# Changing a minibinder against a Caulobacter DUF1842 protein

The target is a DUF1842 domain-containing protein from Caulobacter.

Target sequence: MADDVEVCGEAAVAVQLVVGRLGMPGAPILRLELQIDGAGVNGVAEINQAVIGGRHRFEVSGEVGQAEQGRQIALSGQFTPAGQPPADFTAVLSVDDDWSGTGRFDYLQTHVQNVPVKAEG

Starting binder sequence: NHYDFEFASAEDEQIFSYAYNDIQYYLRLKAKYGEEELREDREEIEIQLDWFERNMGPKYPAQYAFLRRLFSQ

Backbone model:
Amino acid sequence: MADDVEVCGEAAVAVQLVVGRLGMPGAPILRLELQIDGAGVNGVAEINQAVIGGRHRFEVSGEVGQAEQGRQIALSGQFTPAGQPPADFTAVLSVDDDWSGTGRFDYLQTHVQNVPVKAEG
Amino acid sequence: NHYDFEFASAEDEQIFSYAYNDIQYYLRLKAKYGEEELREDREEIEIQLDWFERNMGPKYPAQYAFLRRLFSQ
């Protein structure tokens, strides 16, 4: 569950999100630990995949914008897979006030589209 | 994408692409490290392909056969 973590001035939001289709072997799962302060977002992403070298943990940053029924979160980051050059990561999430919705993320040659987003906790 | 398959939905194609991409990554690792070091990876792909056969195979038998041939390289 997301909670306010700031004690002075405007409250920031800390949230943990899971993006992907759980229960499907081989489907990439994105886990996010985000700190949202105003329109800014910073955090850590972890992509979990079945093949060796498929677990990637790296910093992300981005922006939160208004959507018709909640928030749109756009994230980017970079990671270095084993034995490969640095690769870009991007994600766009559309979530309601309960942090539920749909999202997409792209890394390496993998394009994950239109998958569930939910808060973890 | 170096395949020319039709899918009934974007979701079905996405599911196929997960297996395709995992196998391609495995083949790169096999070429670099050899097959012996990748036993657990092979087992995980077998689980993935068994799932694909059961859930997607009746609808996409050619796509399943293709993934098996690719994995056997």

All structures and effects on binding here are a model's predictions, presumably reasonable but not measured.

## L29→W

Binder residue L29 sits in helix 1. The starting design, our first parent, cannot be placed reliably on the target, so the leucine has no known partners. L29→W is expected to leave the complex about as strong as before. The placement stays uncertain, and the change is dropped.

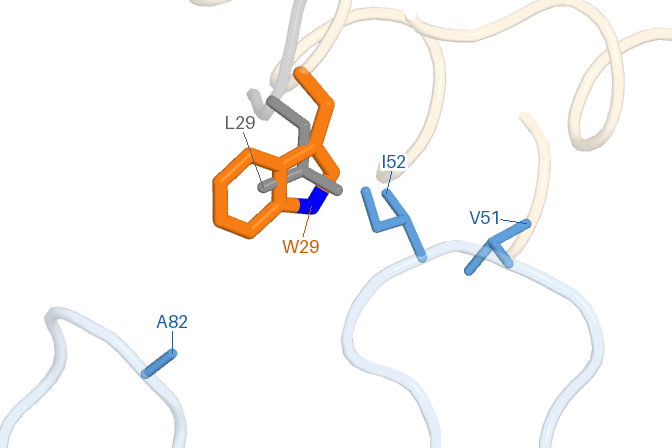
L29→W near target V51, I52 and A82, with the old side chain in gray, the new one in orange and target residues in blue. The close-ups each come from a single predicted structure, whose polar contacts are dashed; only those that persist from model to model count as bonds in the text.

## D22→A

D22, also in the binder's helix 1, likewise has no contacts we can trust. With D22→A, predicted affinity roughly matches the parent's. Removing this charge does not settle the binder onto a site, and D22 stays.

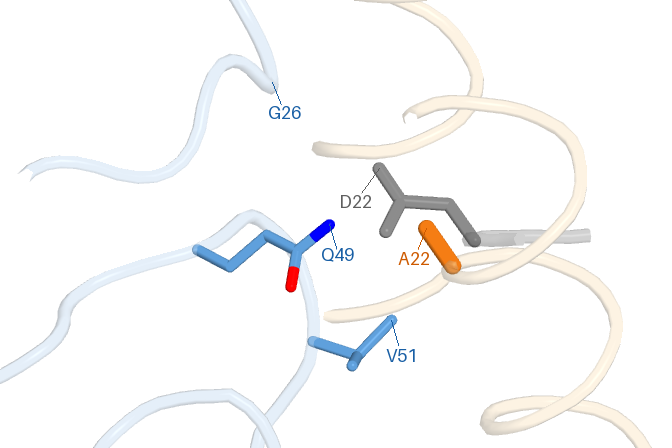
D22→A with target G26, Q49 and V51.

## Y18→W

Binder Y18 is another helix 1 residue without assignable partners. Relative to the parent, Y18→W makes the modelled interaction much stronger.

The binder now takes up a definite position. W18 rests against target A27 and P28 in a loop and V112 in a strand, and hydrogen-bonds to the backbone of target H111. The indole probably suits this spot because its broad face covers nonpolar groups while its NH can donate to a backbone carbonyl. This variant becomes the parent.

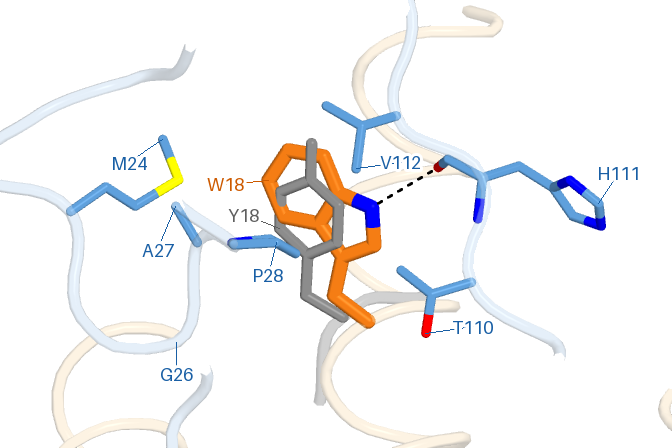
Y18→W among target residues including M24, A27, P28, H111 and V112.

## L29→H

In the new parent, binder L29 only grazes target V51 and I52. L29→H is expected to make little difference to binding. Histidine finds no lasting partner, suggesting that the leucine's glancing contacts are worth little. The parent stays.

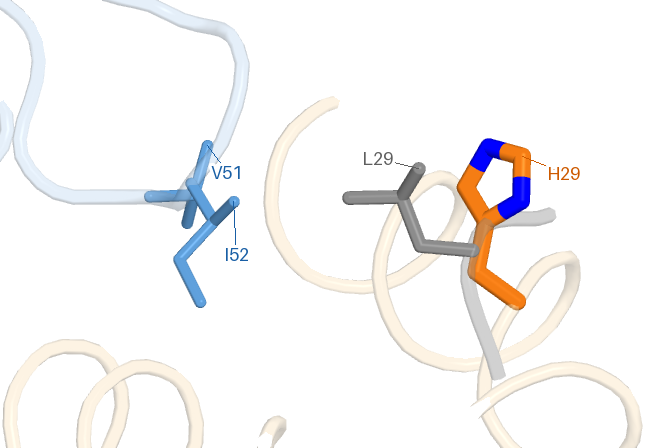
L29→H with target V51 and I52.

## W18→V

Valine replaces the binder tryptophan that spans target A27, P28, H111 and V112. Predicted affinity falls far below the parent's, and the binder again lacks a reliable position. Valine is short and has no side-chain hydrogen-bond donor. Since tyrosine also fares poorly, the site seems to need the particular size and geometry of the indole. W18 stays.

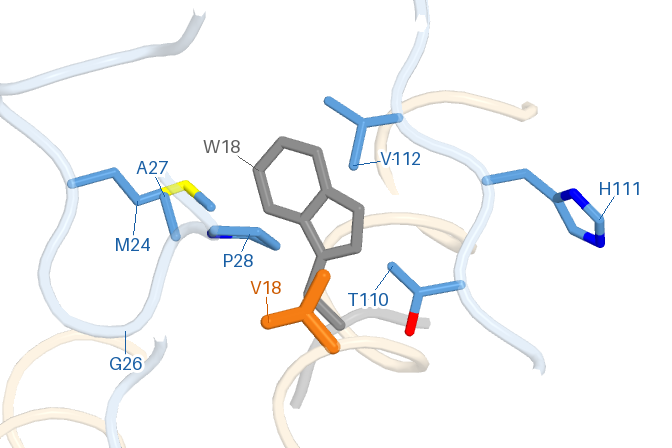
W18→V among target residues including M24, A27, P28, H111 and V112.

## E40→H

E40, in the binder's helix 2, brushes target I52. Relative to the parent, E40→H makes the computed interaction neither clearly stronger nor weaker. Histidine makes no consistent contact, so the brush with I52 appears dispensable. The change is not kept.

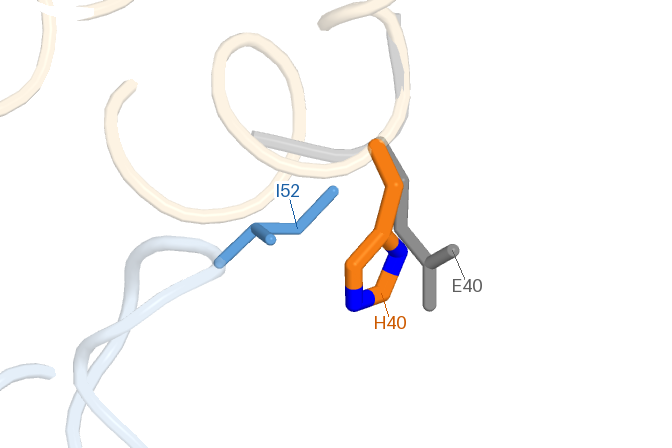
E40→H with target I52.

## D22→N

Binder D22 now lies against target V51. D22→N is expected to strengthen the complex.

N22 hydrogen-bonds to target Q49 and the backbone of G26. Elsewhere, binder Q14 gains packing against target V112, and binder W18 against target M24. Asparagine is about the size of aspartate but is neutral and can donate hydrogen bonds, which probably suits this uncharged patch of loops. The new parent carries W18 and N22.

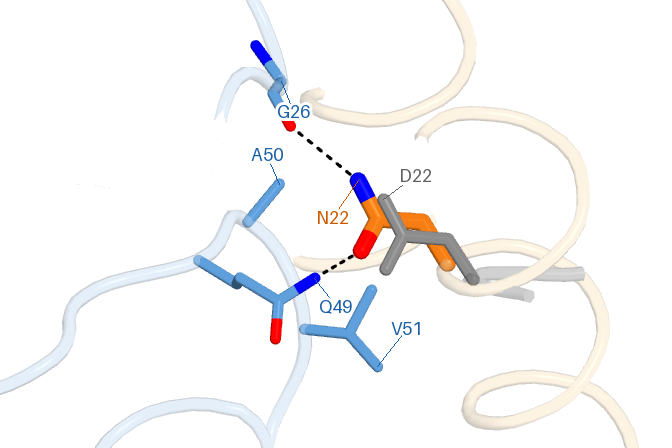
D22→N with target G26, Q49, A50 and V51.

## K32→R

K32, at the end of the binder's helix 1, just reaches target G83. With K32→R, predicted affinity stays near the parent's. Arginine skims target A82 and G83, and exchanging one long, positive side chain for another probably alters little. The parent is retained.

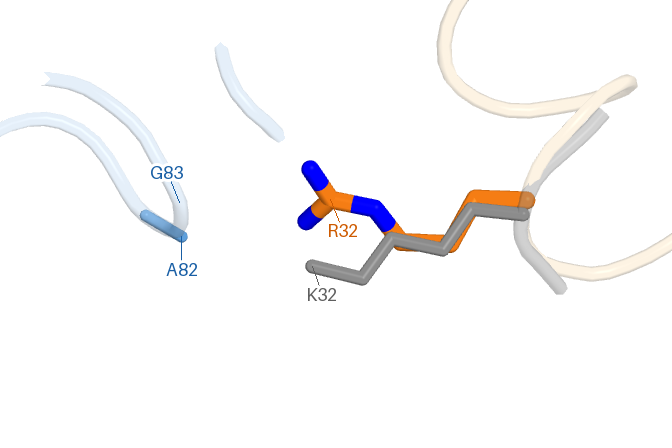
K32→R with target A82 and G83.

## I15→Y

Binder I15, in helix 1, presses against target M24. Relative to the parent, I15→Y makes the predicted interaction much weaker.

Tyrosine still meets M24, but binder W18 loses its contact with that methionine, and binder E11 loses its salt bridge to target R21. The larger ring probably crowds its neighbours: a change can preserve its own contact while disrupting others. I15 stays.

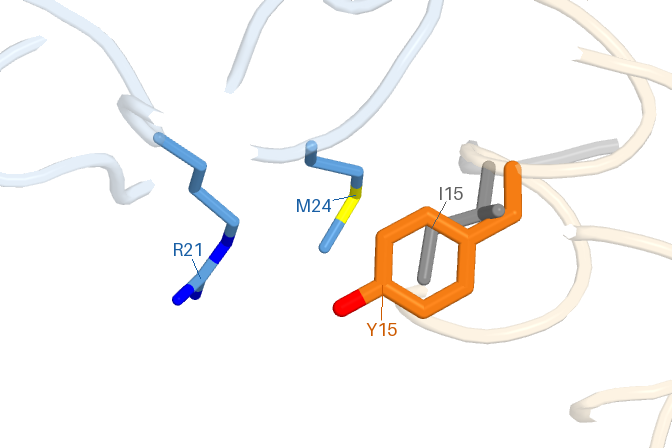
I15→Y with target R21 and M24.

## E44→L

Binder E44, in helix 2, leans on target A50. E44→L is expected to leave binding essentially unchanged. Leucine touches the same alanine, whose small side chain may offer little extra surface to bury. The change is set aside.

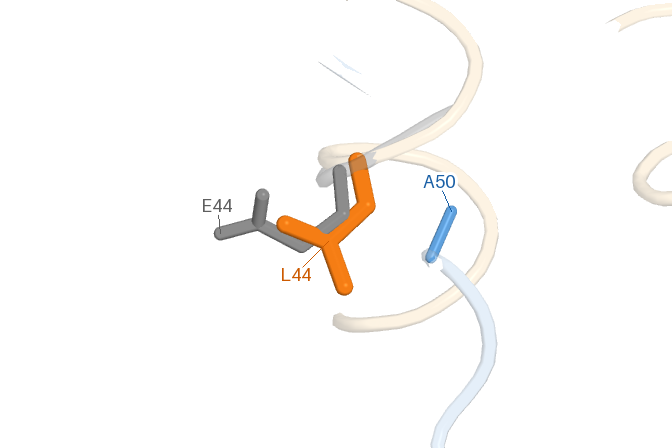
E44→L with target A50.

## E11→K

Binder E11, in helix 1, forms the salt bridge with target R21. With E11→K, computed affinity drops sharply. Lysine holds no stable contact with the target. Reversing the charge removes the ion pair and probably adds repulsion from the arginine, so the parent keeps E11.

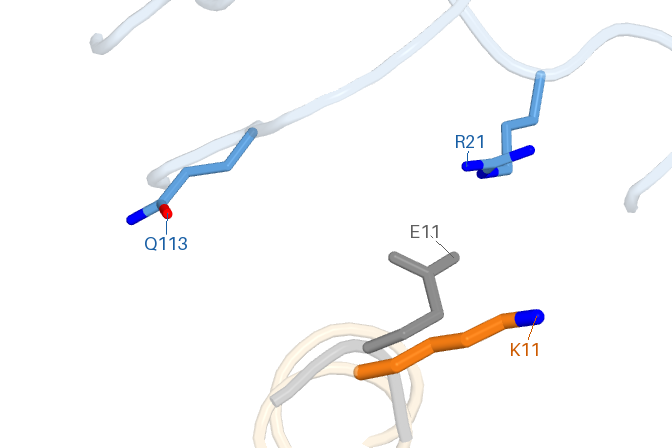
E11→K with target R21 and Q113.

## R28→N

Binder R28, in helix 1, makes marginal contact with target Q84. Relative to the parent, R28→N leaves the modelled interaction about as strong. The shorter asparagine has no regular partner, which suggests that this position is peripheral. The change is not carried forward.

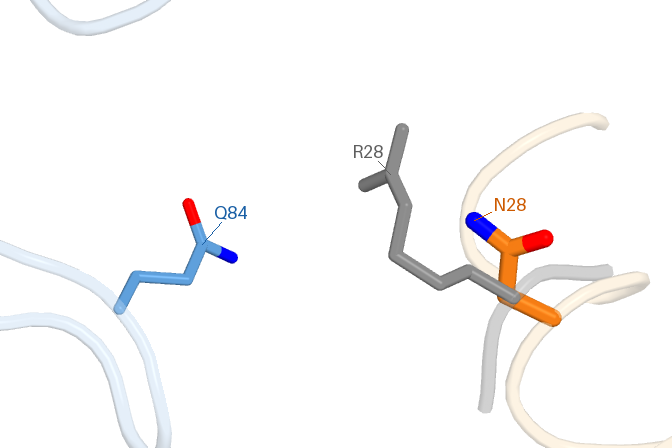
R28→N with target Q84.

## I47→S

Binder I47, in helix 2, sits against the ring of target P25. I47→S is expected to weaken the complex. Serine scarcely reaches the proline, and binder Q14 also loses its packing against target V112. A small polar side chain probably cannot replace the nonpolar cover that isoleucine provides. I47 stays.

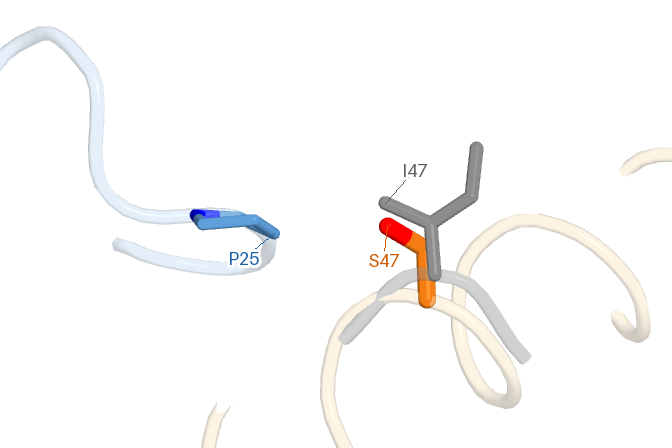
I47→S with target P25.

## A19→P

Binder A19 lies within helix 1 and has no persistent contact with the target. With A19→P, predicted affinity decreases greatly.

Proline has no target partner either, but nearby binder residues suffer. W18 and N21 lose their hydrogen bonds to the backbones of target H111 and Q109, respectively, and Q14 comes away from target V112. Proline lacks the backbone NH that a helix relies on, so it likely distorts the segment presenting these side chains. A19 stays.

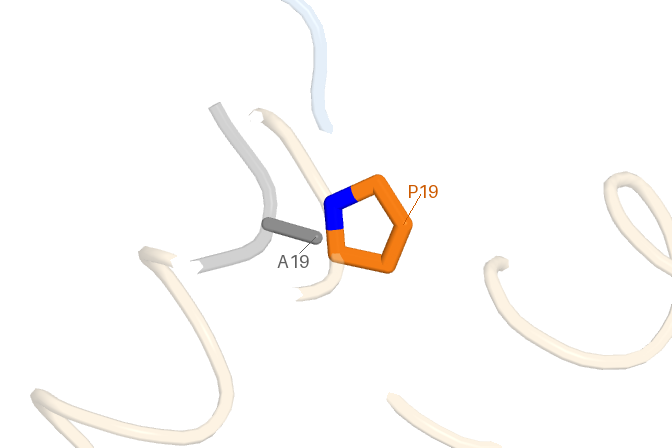
A19→P, with no target residue near enough to draw.

## E44→N

Asparagine now replaces binder E44, the helix 2 residue beside target A50. Relative to the parent, the predicted interaction is neither appreciably stronger nor weaker. N44 keeps the packing and adds a hydrogen bond to the A50 backbone, which may merely replace a bond to water. With glutamate, leucine and asparagine faring alike, the position looks tolerant. The parent stands.

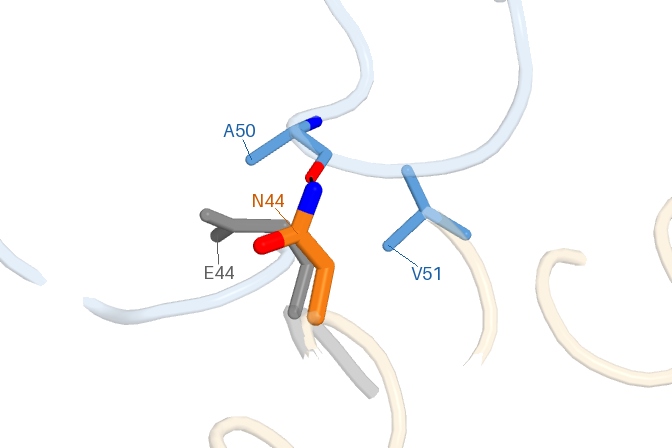
E44→N with target A50 and V51.

## K32→S

Serine replaces binder K32, which lightly touches target G83 from the end of helix 1. K32→S is expected to strengthen the complex.

S32 has no sustained target contact, but packing shifts elsewhere. Binder Y25, Y33 and E40 settle against target A50, I52 and V51, respectively, while binder Q14, D41 and I45 give up packing against target V112, I52 and V51. The binder may sit better around this target loop, though the contacts do not show why serine has that effect. S32 joins W18 and N22 in the parent.

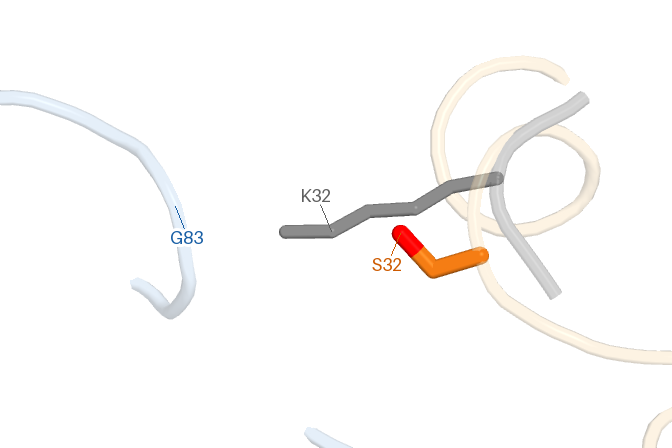
K32→S with target G83.

## N22→T

In this parent, binder N22 hydrogen-bonds to the backbone of target G26. With N22→T, predicted affinity is far lower.

Threonine bonds to target Q49 instead, and binder W18 loses contact with target M24. Aspartate here also lacks both the G26 bond and the W18 contact with M24, so asparagine's advantage probably lies in reaching that backbone and holding the loop close. N22 stays.

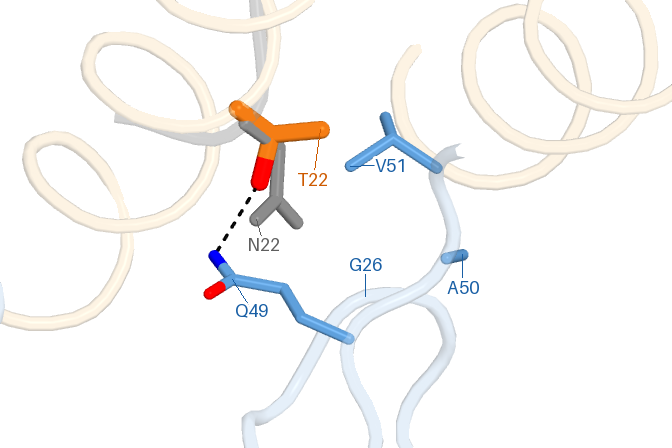
N22→T with target G26, Q49, A50 and V51.

## The final design

The best design overall combines Y18→W, D22→N and K32→S. It has a confidently modelled interface and is predicted to bind far better than the start.

Final binder sequence: NHYDFEFASAEDEQIFSWAYNNIQYYLRLKASYGEEELREDREEIEIQLDWFERNMGPKYPAQYAFLRRLFSQ

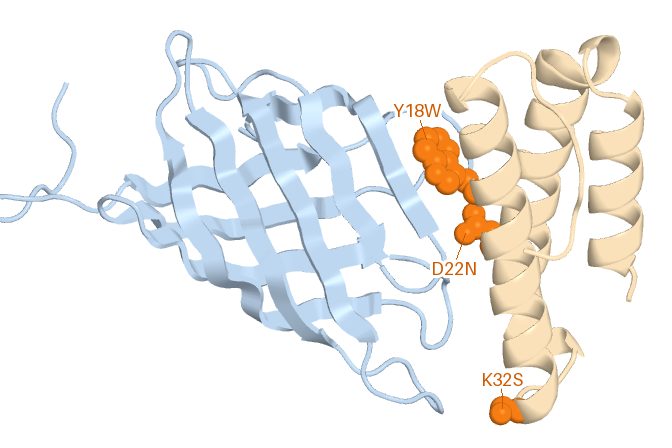
The whole final complex, with the target in pale blue, the binder in pale orange and the side chains from Y18→W, D22→N and K32→S as orange spheres.

## What this target wants from a binder

Above all, the predictions favor tryptophan at binder position 18, bridging target M24, A27 and P28 to the strand carrying H111 and V112. Around it, they favor an acidic residue at 11 for target R21, a compact nonpolar residue at 15 for M24, asparagine at 22 for the G26 backbone, and a nonpolar side chain at 47 for P25. Serine at 32 is preferred to lysine or arginine, apparently for indirect reasons.

Other modelled contacts are untested by any change. Binder Q14 and N21 bond to the backbones of target Q113 and Q109, and binder Q48 and W51 help cover the target's M24–G26 stretch. Binder Y25, Y33 and D41 engage the target's Q49–G54 loop.

The predictions argue against valine or tyrosine at binder position 18, a positive charge at 11, a bulky ring at 15, proline at 19, threonine or aspartate at 22, and a small polar residue at 47. The changes tried at 28, 29, 40 and 44 make little predicted difference, even where one adds a hydrogen bond.